# Designing a minibinder for a GrpB family protein

The binder covers a mixed surface on its target, a GrpB family protein from Bacillales. Strands contribute aromatic and polar side chains, helices offer hydrophobic patches beside acidic residues, and loops, including the target's N-terminus, expose backbone groups for hydrogen bonding.

Target sequence: MGIDEPINVVPYNEQWTVLFENEKSILSIIFKETALEIQHFGSTSVPGMLAKPIIDILIGVRTLELDSSTTVSLEQIGYEGFGEAGVKGRLYFRKRKEHAYNLAIVVWNGEQWVNNILIRNYLRENPDIAKQYSDRKLSSLNKGITTLLAYSDEKADYVHSLLERARQRDGK

Starting binder, 68 residues: QTRLQKKTKELKKEHPEKYNEAMAEYRKENGEEGDYEFSPGFYEAIFKMISEVDPDFFNYNFFYFFGW

Backbone model:
């Protein structure tokens, strides 16, 4: 199977933070010193936000060349690797067991690390904007956009505008 | 019309052989449908094609945003 998958969105679940912390503990053991930082990102990291029930985990590393032992350990706990999956400079893994997780492995403090943290912090600090985005997610689903790639395509420009606003706020 | 849809139209003109390969693979896996250009299988085929011919296309902010 390819990278596309069905999606839905659900109301914010306070247990998502617990699920993230539990998975972070496991990932810390697997990555050891290779992971400089492990952060919760994506919509499940924003309290009160409508989200796909998938815990998005950002792992900052010094270089993107993972040891094969790290990859084997991830696979042994249920992760499937997709390589860069079309995005240069990001390694992508997915676990779809009792709970759903995405791993994005990027260079720590690189562009993709900084941009994802900026969007997260911006949405956490601006609940009105997070609600507007939640409403937009529902609108997309009501139009029949129910798979990952179509959903990502439909929202890409909007999320880019959020990043631009977050950058302007941060620079002041 | 989305950035991906615009790119797909561009590649249909500029790389018809790659576009035809992608559509043949799509039809093989999914059969033919009336509005296949917006179906899940269509997006998978186009994603694969674009990744081959323009590997930087998705870095613009497409897949940063899987989590968003």
């Amino acid at each position: 199977m390819g990278i596309d998958e069905p999606i839905n969105v659900v109301p914010y679940n306070e247990q998502w933070t617990v699920l993230f912390e539990n998975e972070k503990s496991i990932l810390s053991i697997i990555f050891k010193e290779t992971a400089l930082e492990i952060q919760h990102f994506g919509s499940t990291s924003v309290p009160g936000m409508l989200a796909k029930p998938i815990i998005d985990i950002l792992i900052g590393v010094r270089t993107l060349e993972l040891d094969s032992s790290t990859t084997v350990s991830l696979e042994q706990i249920g992760y499937e690797g997709f390589g860069e999956a079309g995005v240069k400079g990001r390694l992508y893994f997915r676990k779809r067991k009792e709970h759903a997780y995405n791993l994005a492995i990027v260079v720590w403090n690189g562009e993709q690390w900084v941009n994802n943290i900026l969007i997260r912090n911006y949405l956490r600090e601006n609940p009105d904007i997070a609600k507007q985005y939640s409403d937009r997610k529902l609108s997309s689903l009501n139009k029949g956009i129910t798979t990952l790639l179509a959903y990502s395509d439909e929202k890409a420009d909007y999320v880019h505008s959020l990043l631009e606003r977050a950058r302007q706020r941060d620079g002041k | 019309q989305t950035r991906l849809q615009k790119k797909t139209k561009e590649l249909k003109k500029e790389h018809p052989e790659k576009y035809n390969e992608a559509m043949a693979e799509y039809r093989k896996e999914n059969g033919e449908e009336g509005d296949y250009e917006f179906s899940p299988g269509f997006y998978e085929a186009i994603f694969k094609m674009i990744s081959e011919v323009d590997p930087d296309f998705f870095n613009y902010n497409f897949f940063y945003f899987f989590g968003w």

The binder meets this surface with its first few residues, its third and fourth helices, and an aromatic-rich C-terminal loop. All structures and binding effects described here are computed predictions, not laboratory measurements. Each trial changes the current lead, the best design so far, and is compared with it. Changes always refer to binder residues.

## The C-terminal loop and neighbouring helices

Trial 1. Binder N59 rests against target V87 and K88 and hydrogen-bonds to the K88 backbone, while binder Y64 hydrogen-bonds to target N115. What does N59R/Y64R do?

Prediction: The variant is inferior by the score and is dropped. It cannot be placed reliably on the target, so contacts offer no explanation. Two long, charged side chains may fit poorly here.

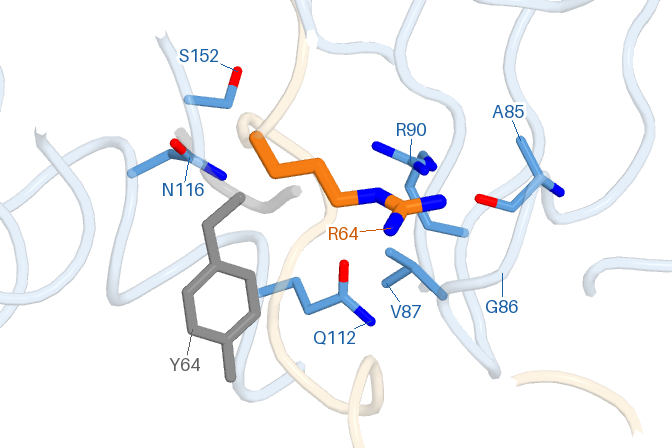
Y64R overlaid on the earlier pose near target V87, R90 and Q112, with the old side chain gray, the new one orange and target residues blue. These views use one predicted model apiece and draw its polar contacts as dashes; only those that persist from model to model count as bonds in the text.

Trial 2. Binder Y64 bonds to target N115, and binder F66 sits among target I3, Y92, L148 and L149. How does Y64N/F66M fare?

Prediction: Predicted binding is weaker, and the starting design stays. The pose is uncertain, though removing two rings plausibly costs hydrophobic packing.

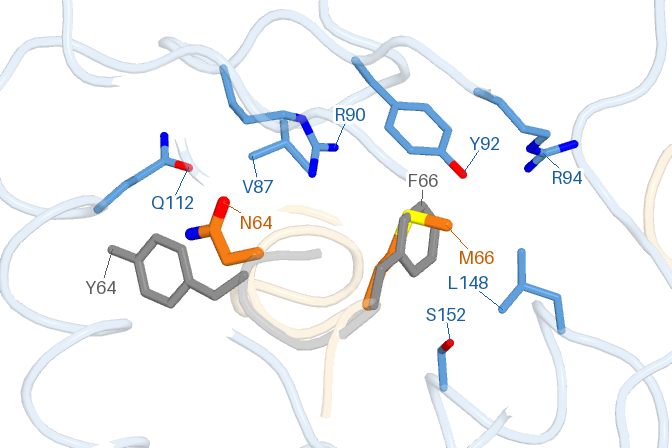
F66M and Y64N, with target V87, Y92, Q112 and L148.

Trial 3. Binder E44 hydrogen-bonds to the backbone of target I3 and D4, binder Y60 bonds to target H160, and binder F65 touches target V159. What follows from E44T/Y60F/F65Q?

Prediction: A predicted loss, with no dependable pose. The changes shorten an acid to threonine, remove a hydroxyl and make a hydrophobic position polar; any could be responsible.

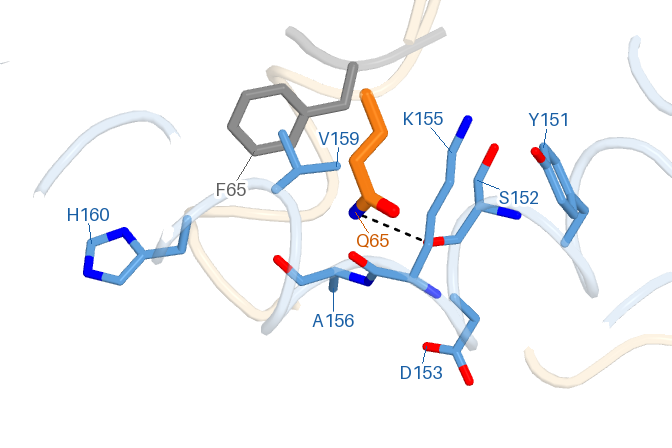
F65Q, with target S152, A156 and V159.

Trial 4. Binder F58 lies against target G86, and binder F62 against target L149 and S152. What is the effect of F58Q/F62H?

Prediction: The predicted effect is negative. The binder's placement is unresolved, but more polar side chains may cover these patches less well.

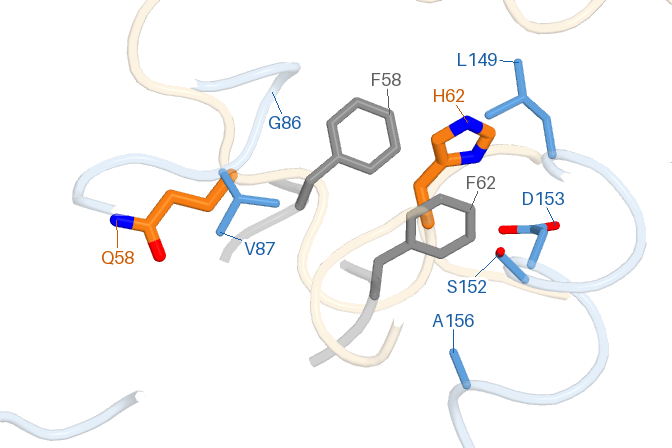
F62H and F58Q, with target G86, L149 and S152.

Trial 5. Binder Y43 covers target L149 and A150 and hydrogen-bonds to target D153. The backbone of binder G67 bonds to target S43. How does Y43K/G67N compare?

Prediction: The pair is predicted to be harmful and is not kept. No trustworthy pose emerges, so the cause could be the lost tyrosine, the lost flexibility of glycine, or both.

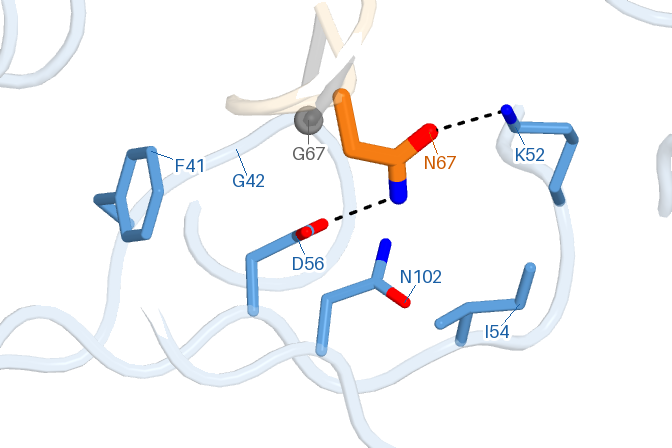
G67N, with target F41, G42, D56 and N102.

Trial 6. Binder Y60 touches and hydrogen-bonds to target H160, while binder F65 meets target V159. What happens with Y60S/F65R?

Prediction: Predicted binding weakens, leaving the starting design as the current lead. As in trial 3, which also alters both positions, no clear pose is available to explain why.

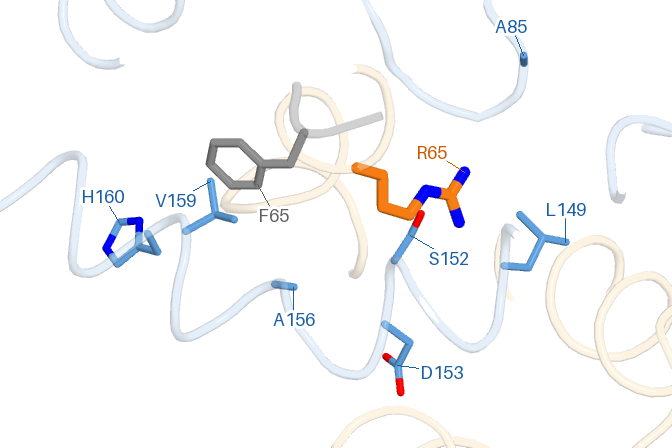
F65R, with target L149, S152 and V159.

Trial 7. Binder L4 contacts target D153, binder N59 contacts target V87 and K88, and binder G67 offers only backbone bonds to target S43. What does L4M/N59S/G67F bring?

Prediction: A large predicted gain, and this becomes the current lead. Binder F67 keeps a backbone bond to target S43 and sets its ring among target F41, D56, R90, Y92, N102 and A104. Binder M4 repeats the leucine's contacts, binder S59 retains the bond to the target K88 backbone, and binder R3 gains a salt bridge with target D157. Filling a partly aromatic pocket that glycine leaves empty is a likely contributor, although no change is tested alone.

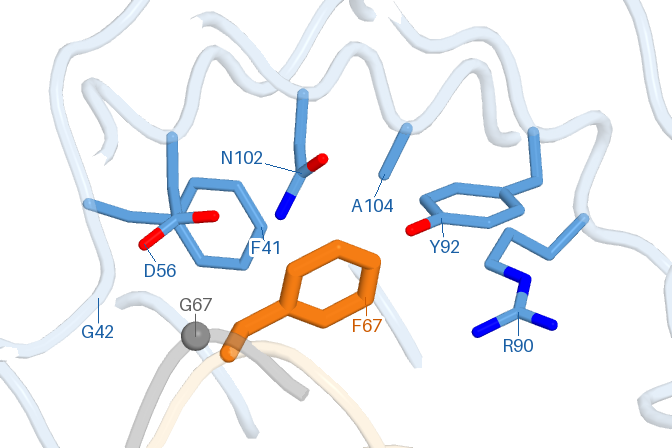
G67F, with target F41, D56, R90, Y92, N102 and A104.

## The middle of the C-terminal loop

Trial 8. In the current lead, binder F63 touches target Q112, N115 and L163, and binder F66 touches target I3, Y92, L148 and L149. What does F63P/F66L do?

Prediction: Predicted binding is about unchanged, and the pair is not adopted. Binder P63 only grazes the target, and binder L66 loses target L149. Binder Y64 gains contacts with target N115 and N116, which may compensate.

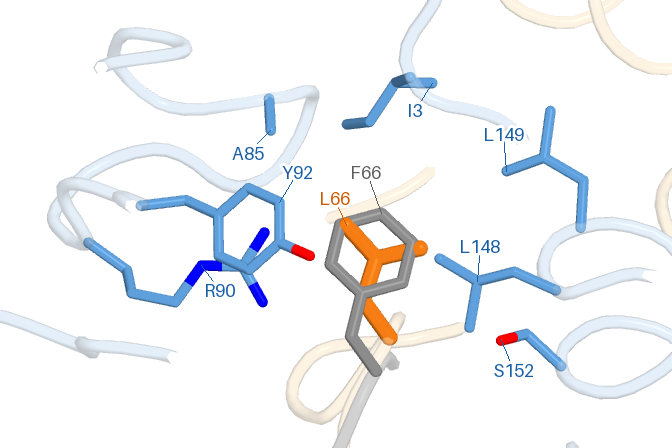
F66L, with target I3, Y92, L148 and L149.

Trial 9. Binder F47 rests on target I3, A85 and L149, and binder F65 now lies against target L149 and S152. How does F47Y/F65L fare?

Prediction: It is superior by the score, and both changes carry forward. Binder Y47 still meets target I3 and L149 and adds a hydrogen bond to the target A85 backbone. Binder L65 touches target V87, and its backbone bonds to target R90. Adding polar bonds while retaining hydrophobic packing may explain the result, with each change's share unknown.

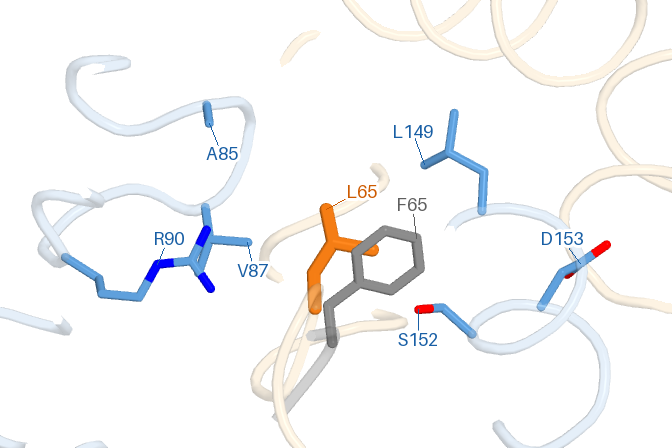
F65L, with target V87, R90, L149 and S152.

Trial 10. Binder Q5 only brushes target D153, while binder F66 remains among target I3, Y92, L148 and L149. What comes of Q5R/F66L?

Prediction: The predicted effect is negative, so the current lead stands. Binder R5 stays peripheral, binder L66 loses target I3 and L149, and binder R3 loses its salt bridge to target D157. Leucine may be too small to span the whole patch.

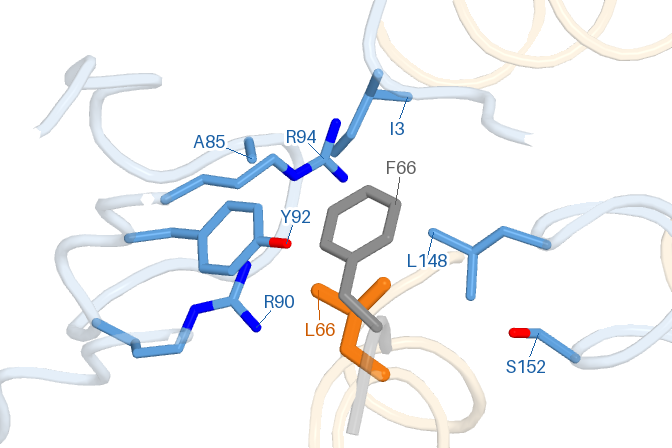
F66L, with target I3, R90, Y92 and L148.

Trial 11. Binder F62 touches target S152, D153 and A156. Binder Y64 lies along target S152, K155, A156 and V159, hydrogen-bonding to that helix's backbone. What is the effect of F62M/Y64F?

Prediction: Predicted binding is stronger, making this the current lead. Binder M62 keeps target S152 and D153. Binder F64 gives up the hydrogen bonds but retains the packing and also reaches target H160. The hydroxyl perhaps adds little against a helix whose backbone is already bonded internally, though the flexible methionine could matter too.

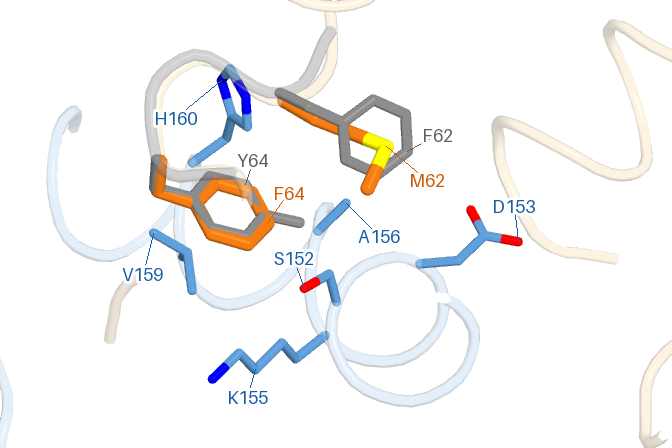
Y64F and F62M, with target S152, D153, A156, V159 and H160.

Trial 12. Binder Q1 and E17 make no lasting contact with the target, whereas binder F66 spans target I3, Y92, L148 and L149. How does Q1M/E17D/F66L compare?

Prediction: It is far inferior by the score and is discarded. Binder M1 and D17 remain off the interface. Binder L66 shifts to target F41, Y92 and A104, leaving three aliphatic partners behind. That shift is a plausible cause, but indirect effects of the other changes cannot be excluded.

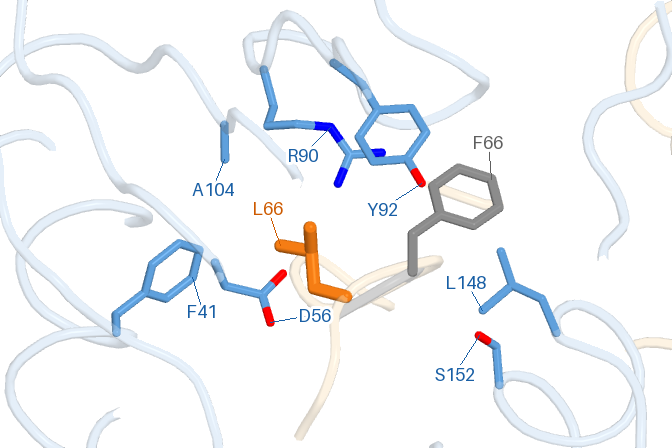
F66L, with target F41, Y92, A104 and L148.

Trial 13. Binder N30 has no stable partner on the target, and binder F66 occupies the same hydrophobic patch. What about N30Y/F66L?

Prediction: A predicted loss, and neither change is kept. Binder Y30 finds no partner, and binder L66 merely skims target K52 and S152. Across its four trials, always with other changes, leucine gives outcomes from neutral to much worse, suggesting that it holds this patch less reliably than phenylalanine.

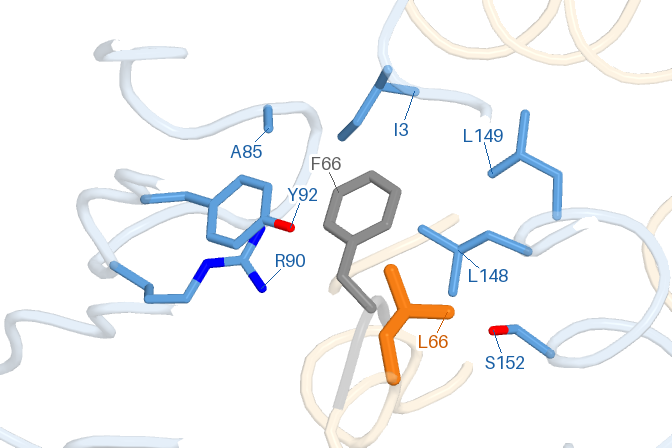
F66L, with target Y92, L148, L149 and S152.

## The third helix and its surroundings

Trial 14. Binder E44 bonds to the backbone of target I3 and D4, despite lying near the negative charge of D4. Binder S51 grazes target G86, and binder D56 forms a salt bridge with target K88. What does E44K/S51G/D56E do?

Prediction: Predicted binding is much weaker, and the current lead stays. Without a reliable pose, the cause is open. Any relief of charge repulsion may be outweighed by lost backbone bonds, a helix loosened by glycine or a displaced salt bridge.

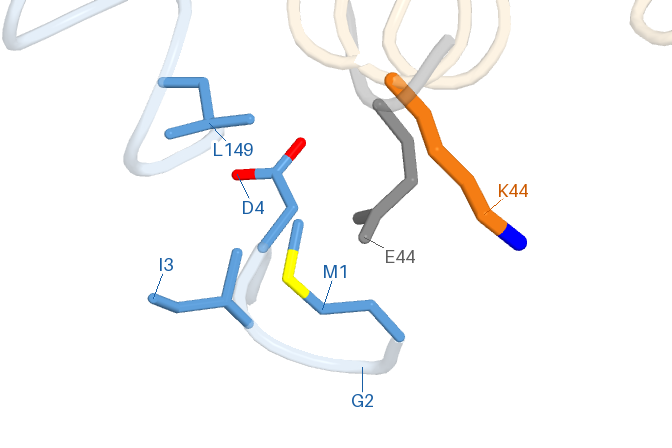
E44K, with target G2, I3 and D4.

Trial 15. Binder E37 makes no consistent target contact, while binder Y43 covers target L149, A150 and D153 and hydrogen-bonds to that aspartate. What follows from E37R/Y43W?

Prediction: A large predicted loss, so the pair is rejected. Binder R37 stays unengaged, binder W43 retains only target L149, and binder R3 loses target A156, D157 and H160. The bulkier indole probably cannot reproduce tyrosine's fit and hydrogen bond, although the charge reversal may contribute.

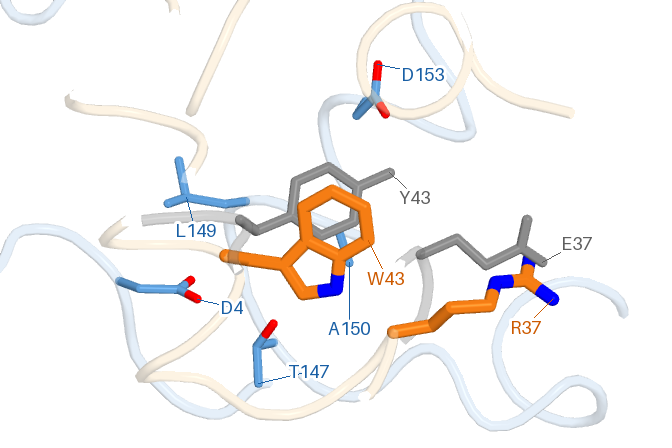
Y43W and E37R, with target L149, A150 and D153.

Trial 16. Binder K9 and E17 have no persistent target contacts, and binder S51 lightly touches target G86. How does K9E/E17D/S51L fare?

Prediction: The set is predicted to be harmless but no improvement, and is not carried forward. Binder E9 and D17 stay unengaged, while binder L51 settles against target G86. A glycine may offer too little surface to reward the larger side chain.

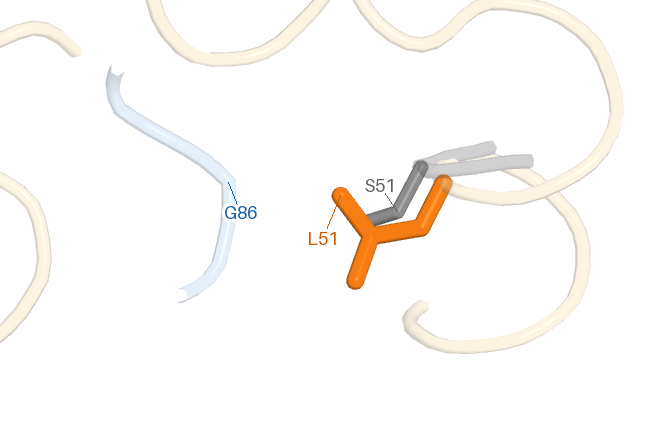
S51L, with target G86.

## The whole interface

The best design comes from trial 11 and carries L4M/F47Y/N59S/F62M/Y64F/F65L/G67F. It is far superior to the start by the score, and its interface is predicted with confidence.

Final binder: QTRMQKKTKELKKEHPEKYNEAMAEYRKENGEEGDYEFSPGFYEAIYKMISEVDPDFFSYNMFFLFFW

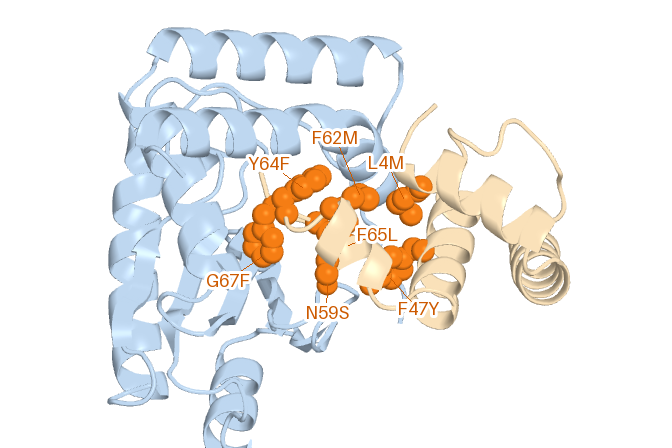
The final complex, with the target pale blue, the binder pale orange and side chains that differ from the start as orange spheres.

The predictions favor a hydrophobic C-terminal loop with aromatic anchors. Binder F67 fills the pocket around target F41, Y92 and A104, while binder F66 spans target I3, Y92, L148 and L149. Binder W68 packs and hydrogen-bonds extensively, though no trial tests it. Binder F63 and F64 cover the target helix around V159 and H160, and aliphatic side chains suit binder positions 62 and 65.

Around that loop, the predictions favor well-placed polar groups: binder Y43 bonding to target D153, binder Y47, E44 and S59 bonding to target backbone, and binder R3 and D56 pairing with target D157 and K88, respectively.

Because every trial combines changes, the cautions are inferences. The predictions argue against swapping the loop's aromatic residues for strongly polar or charged ones, shrinking binder F66, replacing binder Y43 with lysine or tryptophan, and reversing the charge of binder E44 while putting glycine into its helix.